Researcher: The target is a bacterial protein containing a polymerase nucleotidyl transferase domain, and the sequence here may be just one domain of it. The binder is a nanobody.

Target sequence: MNDNIINQEKITEVINRIVLGFNPDKIILFGSYATGKPTENSDLDFLIIKNSELTRPERAKELRKLLYGMKVPMDLLVYTPSEIEESINTKYSFVNEVFKTGKTVYERN

Starting nanobody: QLQLVESGGGLVQAGGSMRLSCAASRNLFFNEMGWHRQAPGKQRELVAKILIVRIKYADSVKGRFTISRDNTKNTVYLQMNSLKVEDTAVYYCAAYDDDDNRTYWGQGTQVTVSS

A model of the two together, with the target as the first chain:
Amino acid sequence: MNDNIINQEKITEVINRIVLGFNPDKIILFGSYATGKPTENSDLDFLIIKNSELTRPERAKELRKLLYGMKVPMDLLVYTPSEIEESINTKYSFVNEVFKTGKTVYERN
Amino acid sequence: QLQLVESGGGLVQAGGSMRLSCAASRNLFFNEMGWHRQAPGKQRELVAKILIVRIKYADSVKGRFTISRDNTKNTVYLQMNSLKVEDTAVYYCAAYDDDDNRTYWGQGTQVTVSS
Repeated sequence: MNDNIINQEKITEVINRIVLGFNPDKIILFGSYATGKPTENSDLDFLIIKNSELTRPERAKELRKLLYGMKVPMDLLVYTPSEIEESINTKYSFVNEVFKTGKTVYERN
Repeated sequence: QLQLVESGGGLVQAGGSMRLSCAASRNLFFNEMGWHRQAPGKQRELVAKILIVRIKYADSVKGRFTISRDNTKNTVYLQMNSLKVEDTAVYYCAAYDDDDNRTYWGQGTQVTVSS
């Protein structure tokens, strides 16, 4: 398998599978793919927003099962809306940086 | 330099359909692209925009217009159904370049909806 830059069709496929199978409120692409400067070693970085009663690691585990077999290096972070609200106004928070530098690639109407 | 070329405009009867195309001179997968329109005597307004799978429509066109794109052709489309006389305008393709903080515009294509 070539570990070069992940192609556009694969990125679209991952996002669509998340939307259809996980039914999130919002997906933000961040990191090097969002800034347009990925390298061979870059992961796809997604922040996914969905309300959940599960702990954060359990949410990510559920999502990883859904994406099983796609052979795409990904970092997947699942936050609830309240967790976003708590973090977004904190200066220098990770969430604040994701919203500043990332691209919203899906949002529920 | 980025170039955007619209095509597909023309005259159509109310209730009819029309498809606009916008070809970009380079790949814009990670750039937001969209359609705006300007009717005589009015300001240019957003019609639809797309970034990967994120899509937004103006309220006046929801349910009637569909934006889509084909990344292999660097082309974005606007399918316009159930056209109304008030949809008459020059339609412009737009691309937003985050690196430049600039919006690039095509030359526009006229859409005229007759009763």

Where is the site?

Modeller: It spans a target helix bearing Gln8, Ile11, Thr12, Ile15 and Asn16, and strands that include Leu29 and the stretch from Lys103 to Glu107, with Asn109 in a loop beyond. Both chains are numbered sequentially, with no antibody scheme. All structures and binding effects we discuss are computed, not measured.

Researcher: Call the best design so far the template, and compare each mutant with it. First comes valine in place of the binder's Phe30, a CDR1 residue that rests against the target's Leu29.

Modeller: That is expected to reduce affinity. The mutant has no reliably modelled pose, so its contacts are unknown. Valine is hydrophobic too, but probably too short to fill the space the ring occupies.

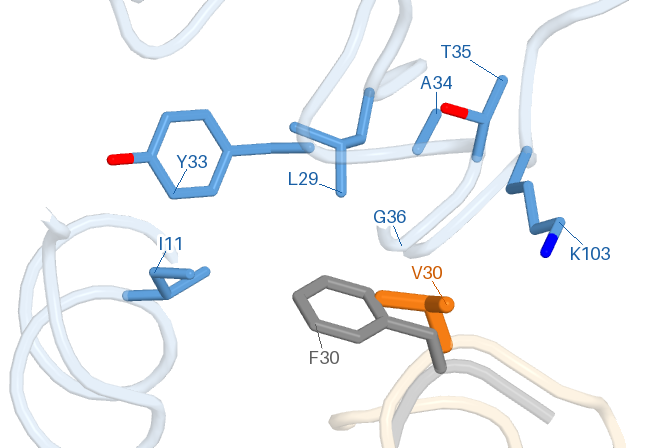
Valine (orange) in place of the binder's Phe30 (gray), with target residues in blue, including Ile11, Leu29 and Lys103. These views use one predicted model apiece and draw its polar contacts as dashes; the discussion ignores those that don't recur across predictions.

Researcher: Also in CDR1, Asn27 hydrogen-bonds to the target's Gln8. What about tyrosine in place of Asn27?

Modeller: It gives a poorer predicted binder, so asparagine stays. The mutant's placement is uncertain, but a long aromatic side chain is unlikely to reproduce the bond that a short amide makes with Gln8.

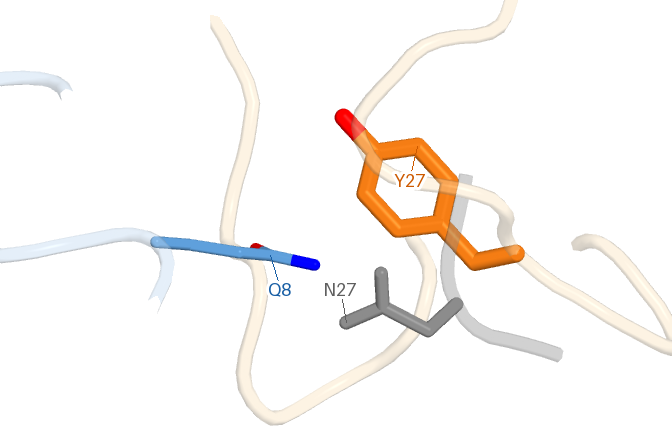
Tyrosine in place of the binder's Asn27, beside the target's Gln8.

Researcher: And lysine in place of Phe30, the ring that meets the target's Leu29?

Modeller: Predicted affinity falls, and the template stands. No dependable pose emerges. A likely reason is that a charged amine is costly to bury beside a leucine.

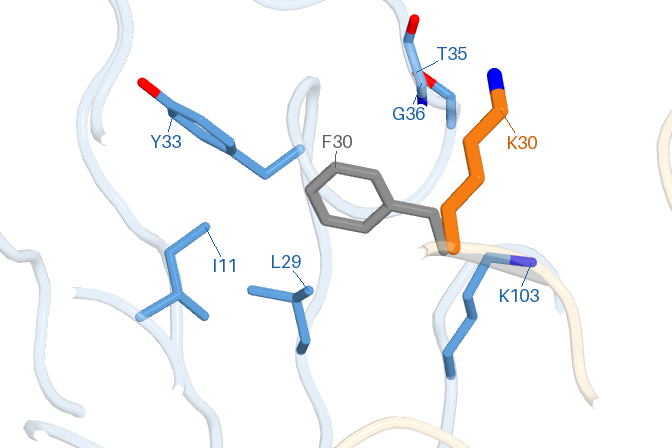
Lysine in place of the binder's Phe30, overlaid on the template's pose near target residues Ile11, Leu29 and Lys103.

Researcher: Its CDR1 neighbour Phe29 lies against Gln8 and Ile11 of the target helix. What does alanine in place of Phe29 do?

Modeller: This mutant is a poorer predicted binder and is set aside. Its contacts can't be read with confidence, though a methyl group presumably covers little of the helix surface that the ring does.

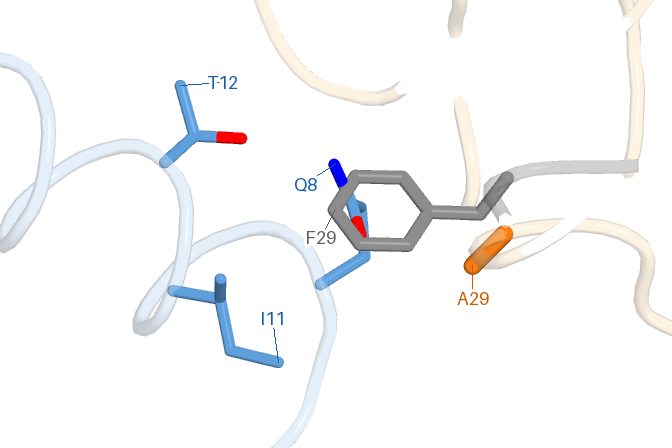
Alanine in place of the binder's Phe29, with the target's Gln8, Ile11 and Thr12.

Researcher: In CDR2, Arg54 leans on the target's Tyr106. How does asparagine in place of Arg54 fare?

Modeller: It is expected to enhance affinity, and it joins the template. Asn54 keeps the contact with Tyr106 and adds a hydrogen bond to the backbone of the target's Glu107. The short amide seems to suit the distance to that strand, and it has less flexibility to lose on binding than arginine.

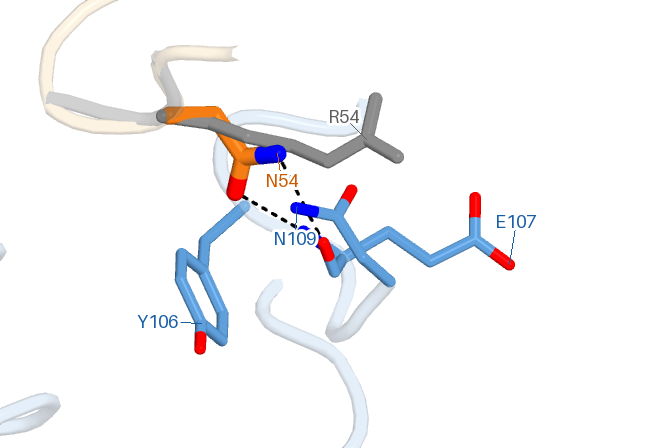
Asparagine in place of the binder's Arg54, superimposed beside the target's Tyr106, Glu107 and Asn109.

Researcher: Next is tyrosine in place of Leu51, a CDR2 residue that only grazes the target's Thr104 and Val105.

Modeller: Predicted affinity is about the same, so leucine remains. The tyrosine hydrogen-bonds to the Thr104 backbone and sits against Val105. Elsewhere, the binder's Val53 gains contact with the target's Ile15, and the binder's Asn71 with Gln8. But the binder's Ile52 loses the target's Thr12 and Ile15, and Asn54 comes away from the target's Tyr106. The gains and losses may simply cancel.

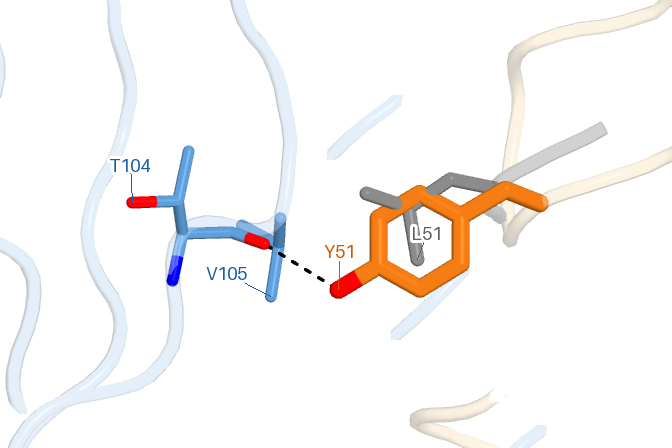
Tyrosine in place of the binder's Leu51, with the target's Thr104 and Val105.

Researcher: What about glycine in place of Phe29, where the ring covers the target's Gln8 and Ile11?

Modeller: That is a far poorer predicted binder, with no trustworthy pose, and the template keeps Phe29. Glycine removes the side chain entirely and may also loosen CDR1, which carries other contact residues.

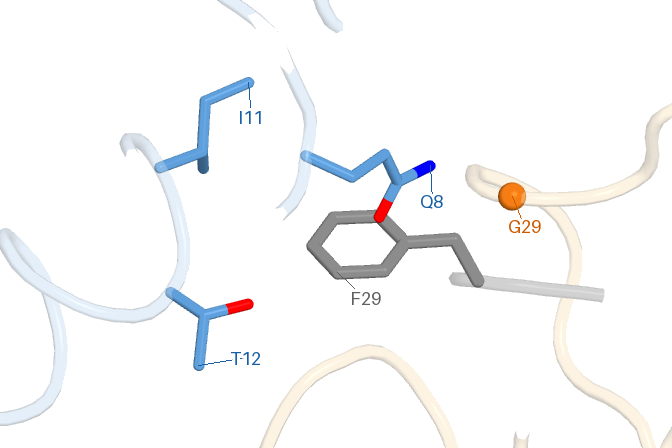
Glycine in place of the binder's Phe29, near the target's Gln8, Ile11 and Thr12.

Researcher: Asn31 in CDR1 has no lasting contact with the target. What happens with aspartate in place of Asn31?

Modeller: Affinity is expected to stay much as it is, and the change is not kept. Aspartate makes no consistent contact either, so its charge probably has little to act on.

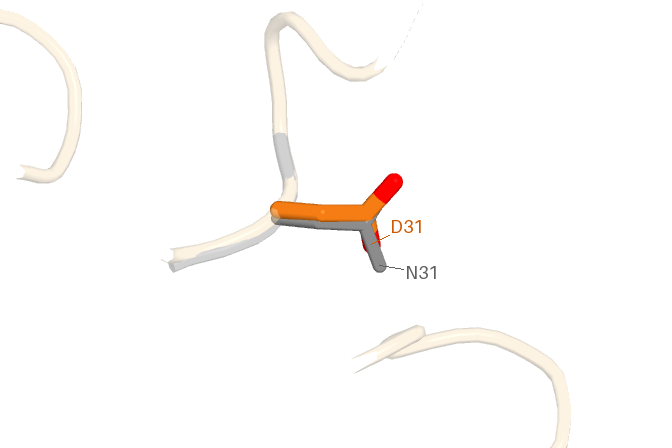
Aspartate in place of the binder's Asn31, with no target residue close enough to draw.

Researcher: Asp98 in CDR3 also lacks a regular partner on the target. What of glutamine in place of Asp98?

Modeller: The mutant is a better predicted binder and becomes the template. Gln98 lies along the target's Lys103 and Thr104 and hydrogen-bonds to the Thr104 backbone. Glutamine is longer than aspartate and can donate a hydrogen bond, which may let it engage the strand. CDR2 gains contacts too: Leu51 settles against the target's Val105, and Asn54 hydrogen-bonds to the target's Asn109.

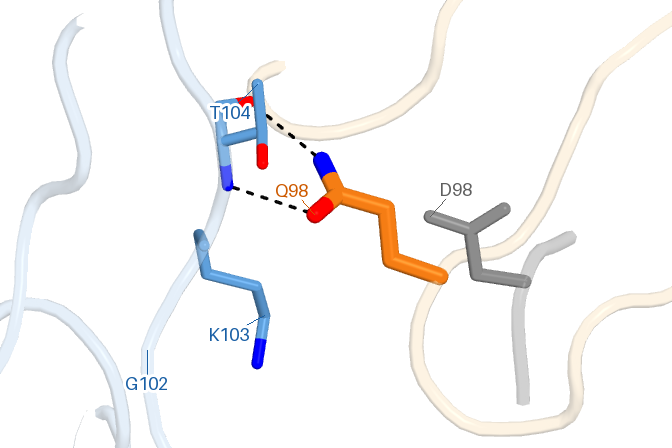
Glutamine in place of the binder's Asp98, with the target's Gly102, Lys103 and Thr104.

Researcher: Then isoleucine in place of Leu28, a CDR1 residue with no persistent target contact.

Modeller: This change is expected to enhance affinity and is carried forward. Ile28 has no persistent contact either, so the contacts don't explain the result. Branching nearer the backbone might steady the loop, but that is conjecture.

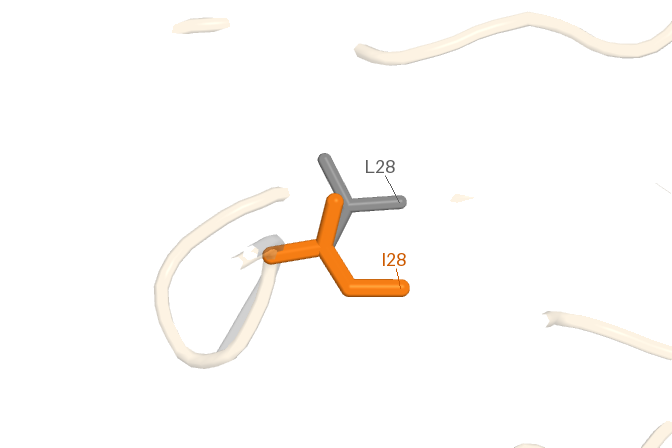
Isoleucine in place of the binder's Leu28, with no target residue near enough to show.

Researcher: In this template, Phe30 touches the target's Leu29, Lys103 and Val105. How about tryptophan in place of Phe30?

Modeller: It makes a poorer predicted binder, so phenylalanine stays. Tryptophan keeps those partners and also reaches the target's Ile11, so lost contacts aren't the explanation. Perhaps the larger ring fits awkwardly. Taken with valine and lysine, it suggests a hydrophobic space of about phenylalanine's size.

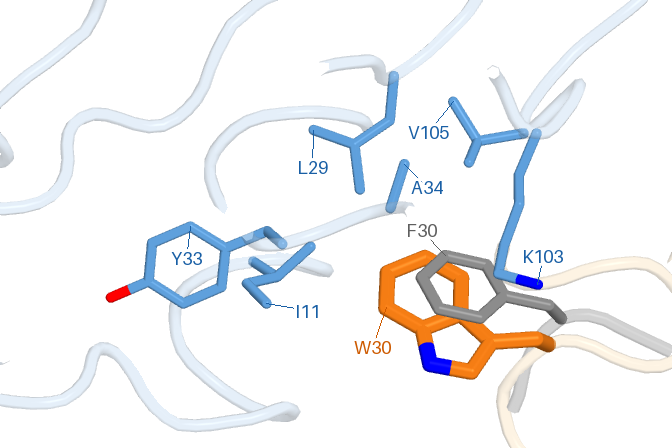
Tryptophan in place of the binder's Phe30, among target residues including Ile11, Leu29, Lys103 and Val105.

Researcher: The binder's Asn54 now touches the target's Tyr106 and hydrogen-bonds to its Glu107 backbone and Asn109. What does leucine in place of Asn54 do?

Modeller: Leucine is expected to reduce affinity and is not adopted. It still meets Tyr106, but the hydrogen bonds are gone. Since the side chains are similar in size, and arginine lacks those bonds too, asparagine's advantage probably lies in its well-placed amide.

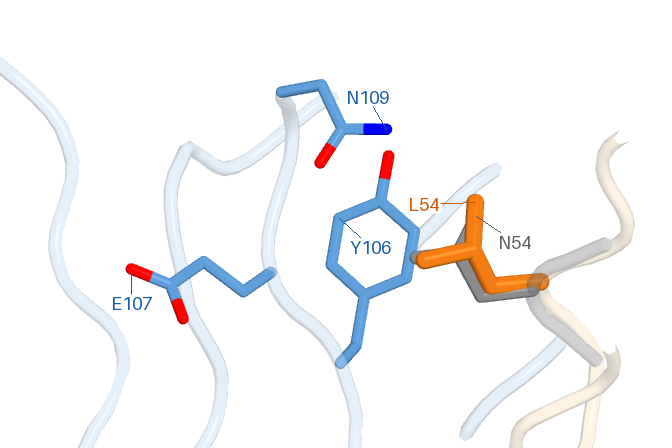
Leucine in place of the binder's Asn54, with the target's Tyr106, Glu107 and Asn109.

Researcher: Consider serine in place of Phe29, again the ring against the target's Gln8 and Ile11.

Modeller: Predicted affinity drops sharply, and Phe29 is retained. The complex can't be modelled with confidence. Like alanine and glycine, serine is small, which points to a need for a broad nonpolar surface against this helix.

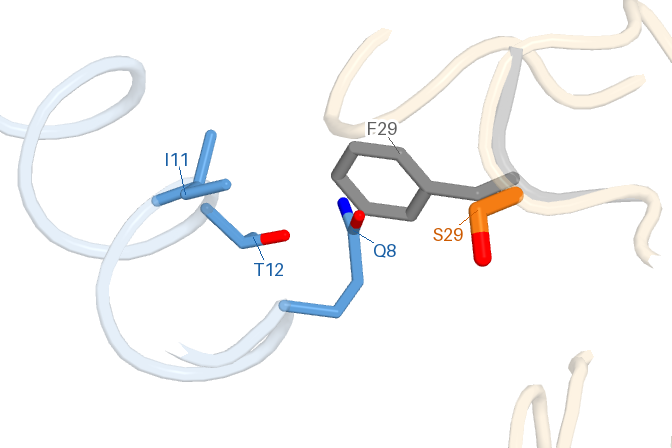
Serine in place of the binder's Phe29, beside the target's Gln8, Ile11 and Thr12.

Researcher: What about lysine in place of Phe30 on the present template, where the ring contacts the target's Leu29, Lys103 and Val105?

Modeller: Here it is a far poorer predicted binder, and the template is unchanged. There is no reliable pose to inspect. Lysine would plausibly give up the ring's packing while bringing a positive charge close to the target's Lys103.

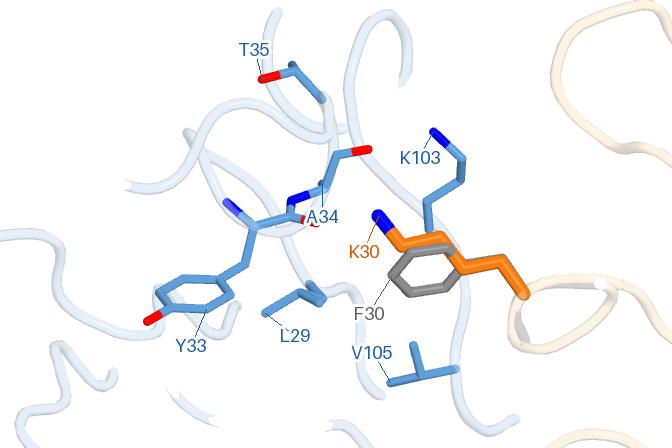
Lysine in place of the binder's Phe30, overlaid on the template's pose near target residues Leu29, Lys103 and Val105.

Researcher: In CDR2, Ile55 just brushes the target's Asn109. How does histidine in place of Ile55 compare?

Modeller: The two are about equal as predicted binders, so isoleucine stays. His55 hydrogen-bonds to Asn109 through its own backbone. A bond to the target's terminal residue, which is probably mobile, may be worth little alone.

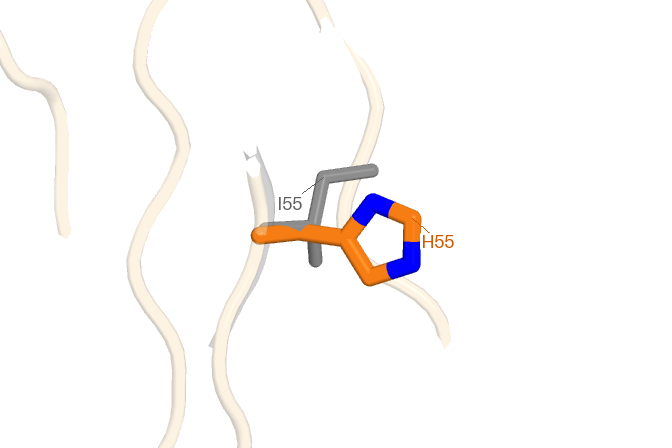
Histidine in place of the binder's Ile55, with no target residue drawn.

Researcher: And serine in place of Lys56, another CDR2 residue in glancing contact with the target's Asn109?

Modeller: Little change in affinity is expected, and lysine is kept. Serine's contact with Asn109 is just as marginal, which suggests that neither length nor charge matters much here.

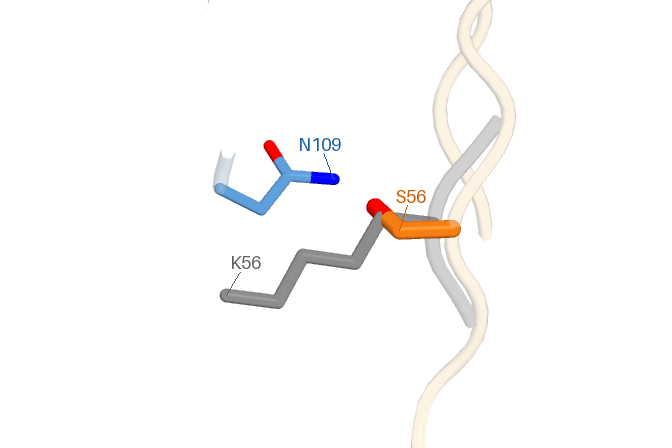
Serine in place of the binder's Lys56, near the target's Asn109.

Researcher: Which design ranks highest overall?

Modeller: The one with isoleucine in place of Leu28, asparagine in place of Arg54 and glutamine in place of Asp98. It is a far better predicted binder than the starting nanobody, and its interface is modelled with confidence.

Its sequence: QLQLVESGGGLVQAGGSMRLSCAASRNIFFNEMGWHRQAPGKQRELVAKILIVNIKYADSVKGRFTISRDNTKNTVYLQMNSLKVEDTAVYYCAAYDQDDNRTYWGQGTQVTVSS

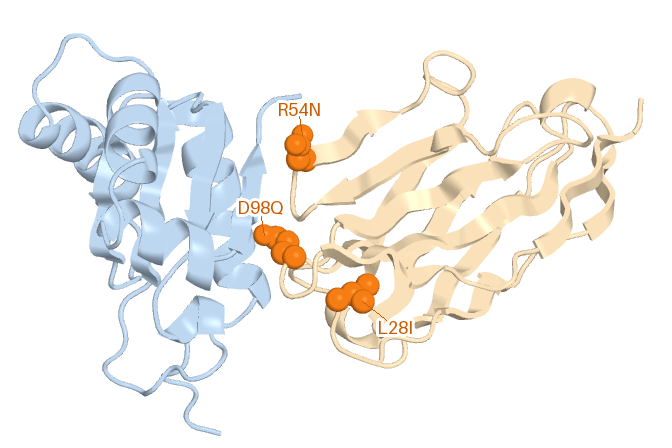
The whole final complex, with the target pale blue, the binder pale orange and the side chains that differ from the start as orange spheres.

Researcher: So what does this target want from a binder?

Modeller: The predictions favor a hydrophobic centre bordered by amides. In CDR1, they favor Phe29 against the target's Gln8 and Ile11, and Phe30 against its Leu29, Lys103 and Val105. CDR2 extends that surface with aliphatic side chains: Leu51 on the target's Val105, Ile52 on its Thr12, Ile15 and Val105, and Val53 on its Asn16.

Around these, the binder's Asn27 hydrogen-bonds to the target's Gln8, Asn54 to its Glu107 backbone and Asn109, and Gln98 to its Thr104 backbone. The binder's Asp99 forms a salt bridge with the target's Lys103, though no mutant tests its value. Isoleucine is preferred to leucine at binder position 28 for reasons that remain unclear, while the changes at 31, 51, 55 and 56 make little predicted difference.

On the binder, the predictions argue against small residues at 29, against valine, lysine or tryptophan at 30, and against giving up the short amides at 27 and 54. They also suggest judging the whole interface, because an added contact can come with equal or lower predicted affinity.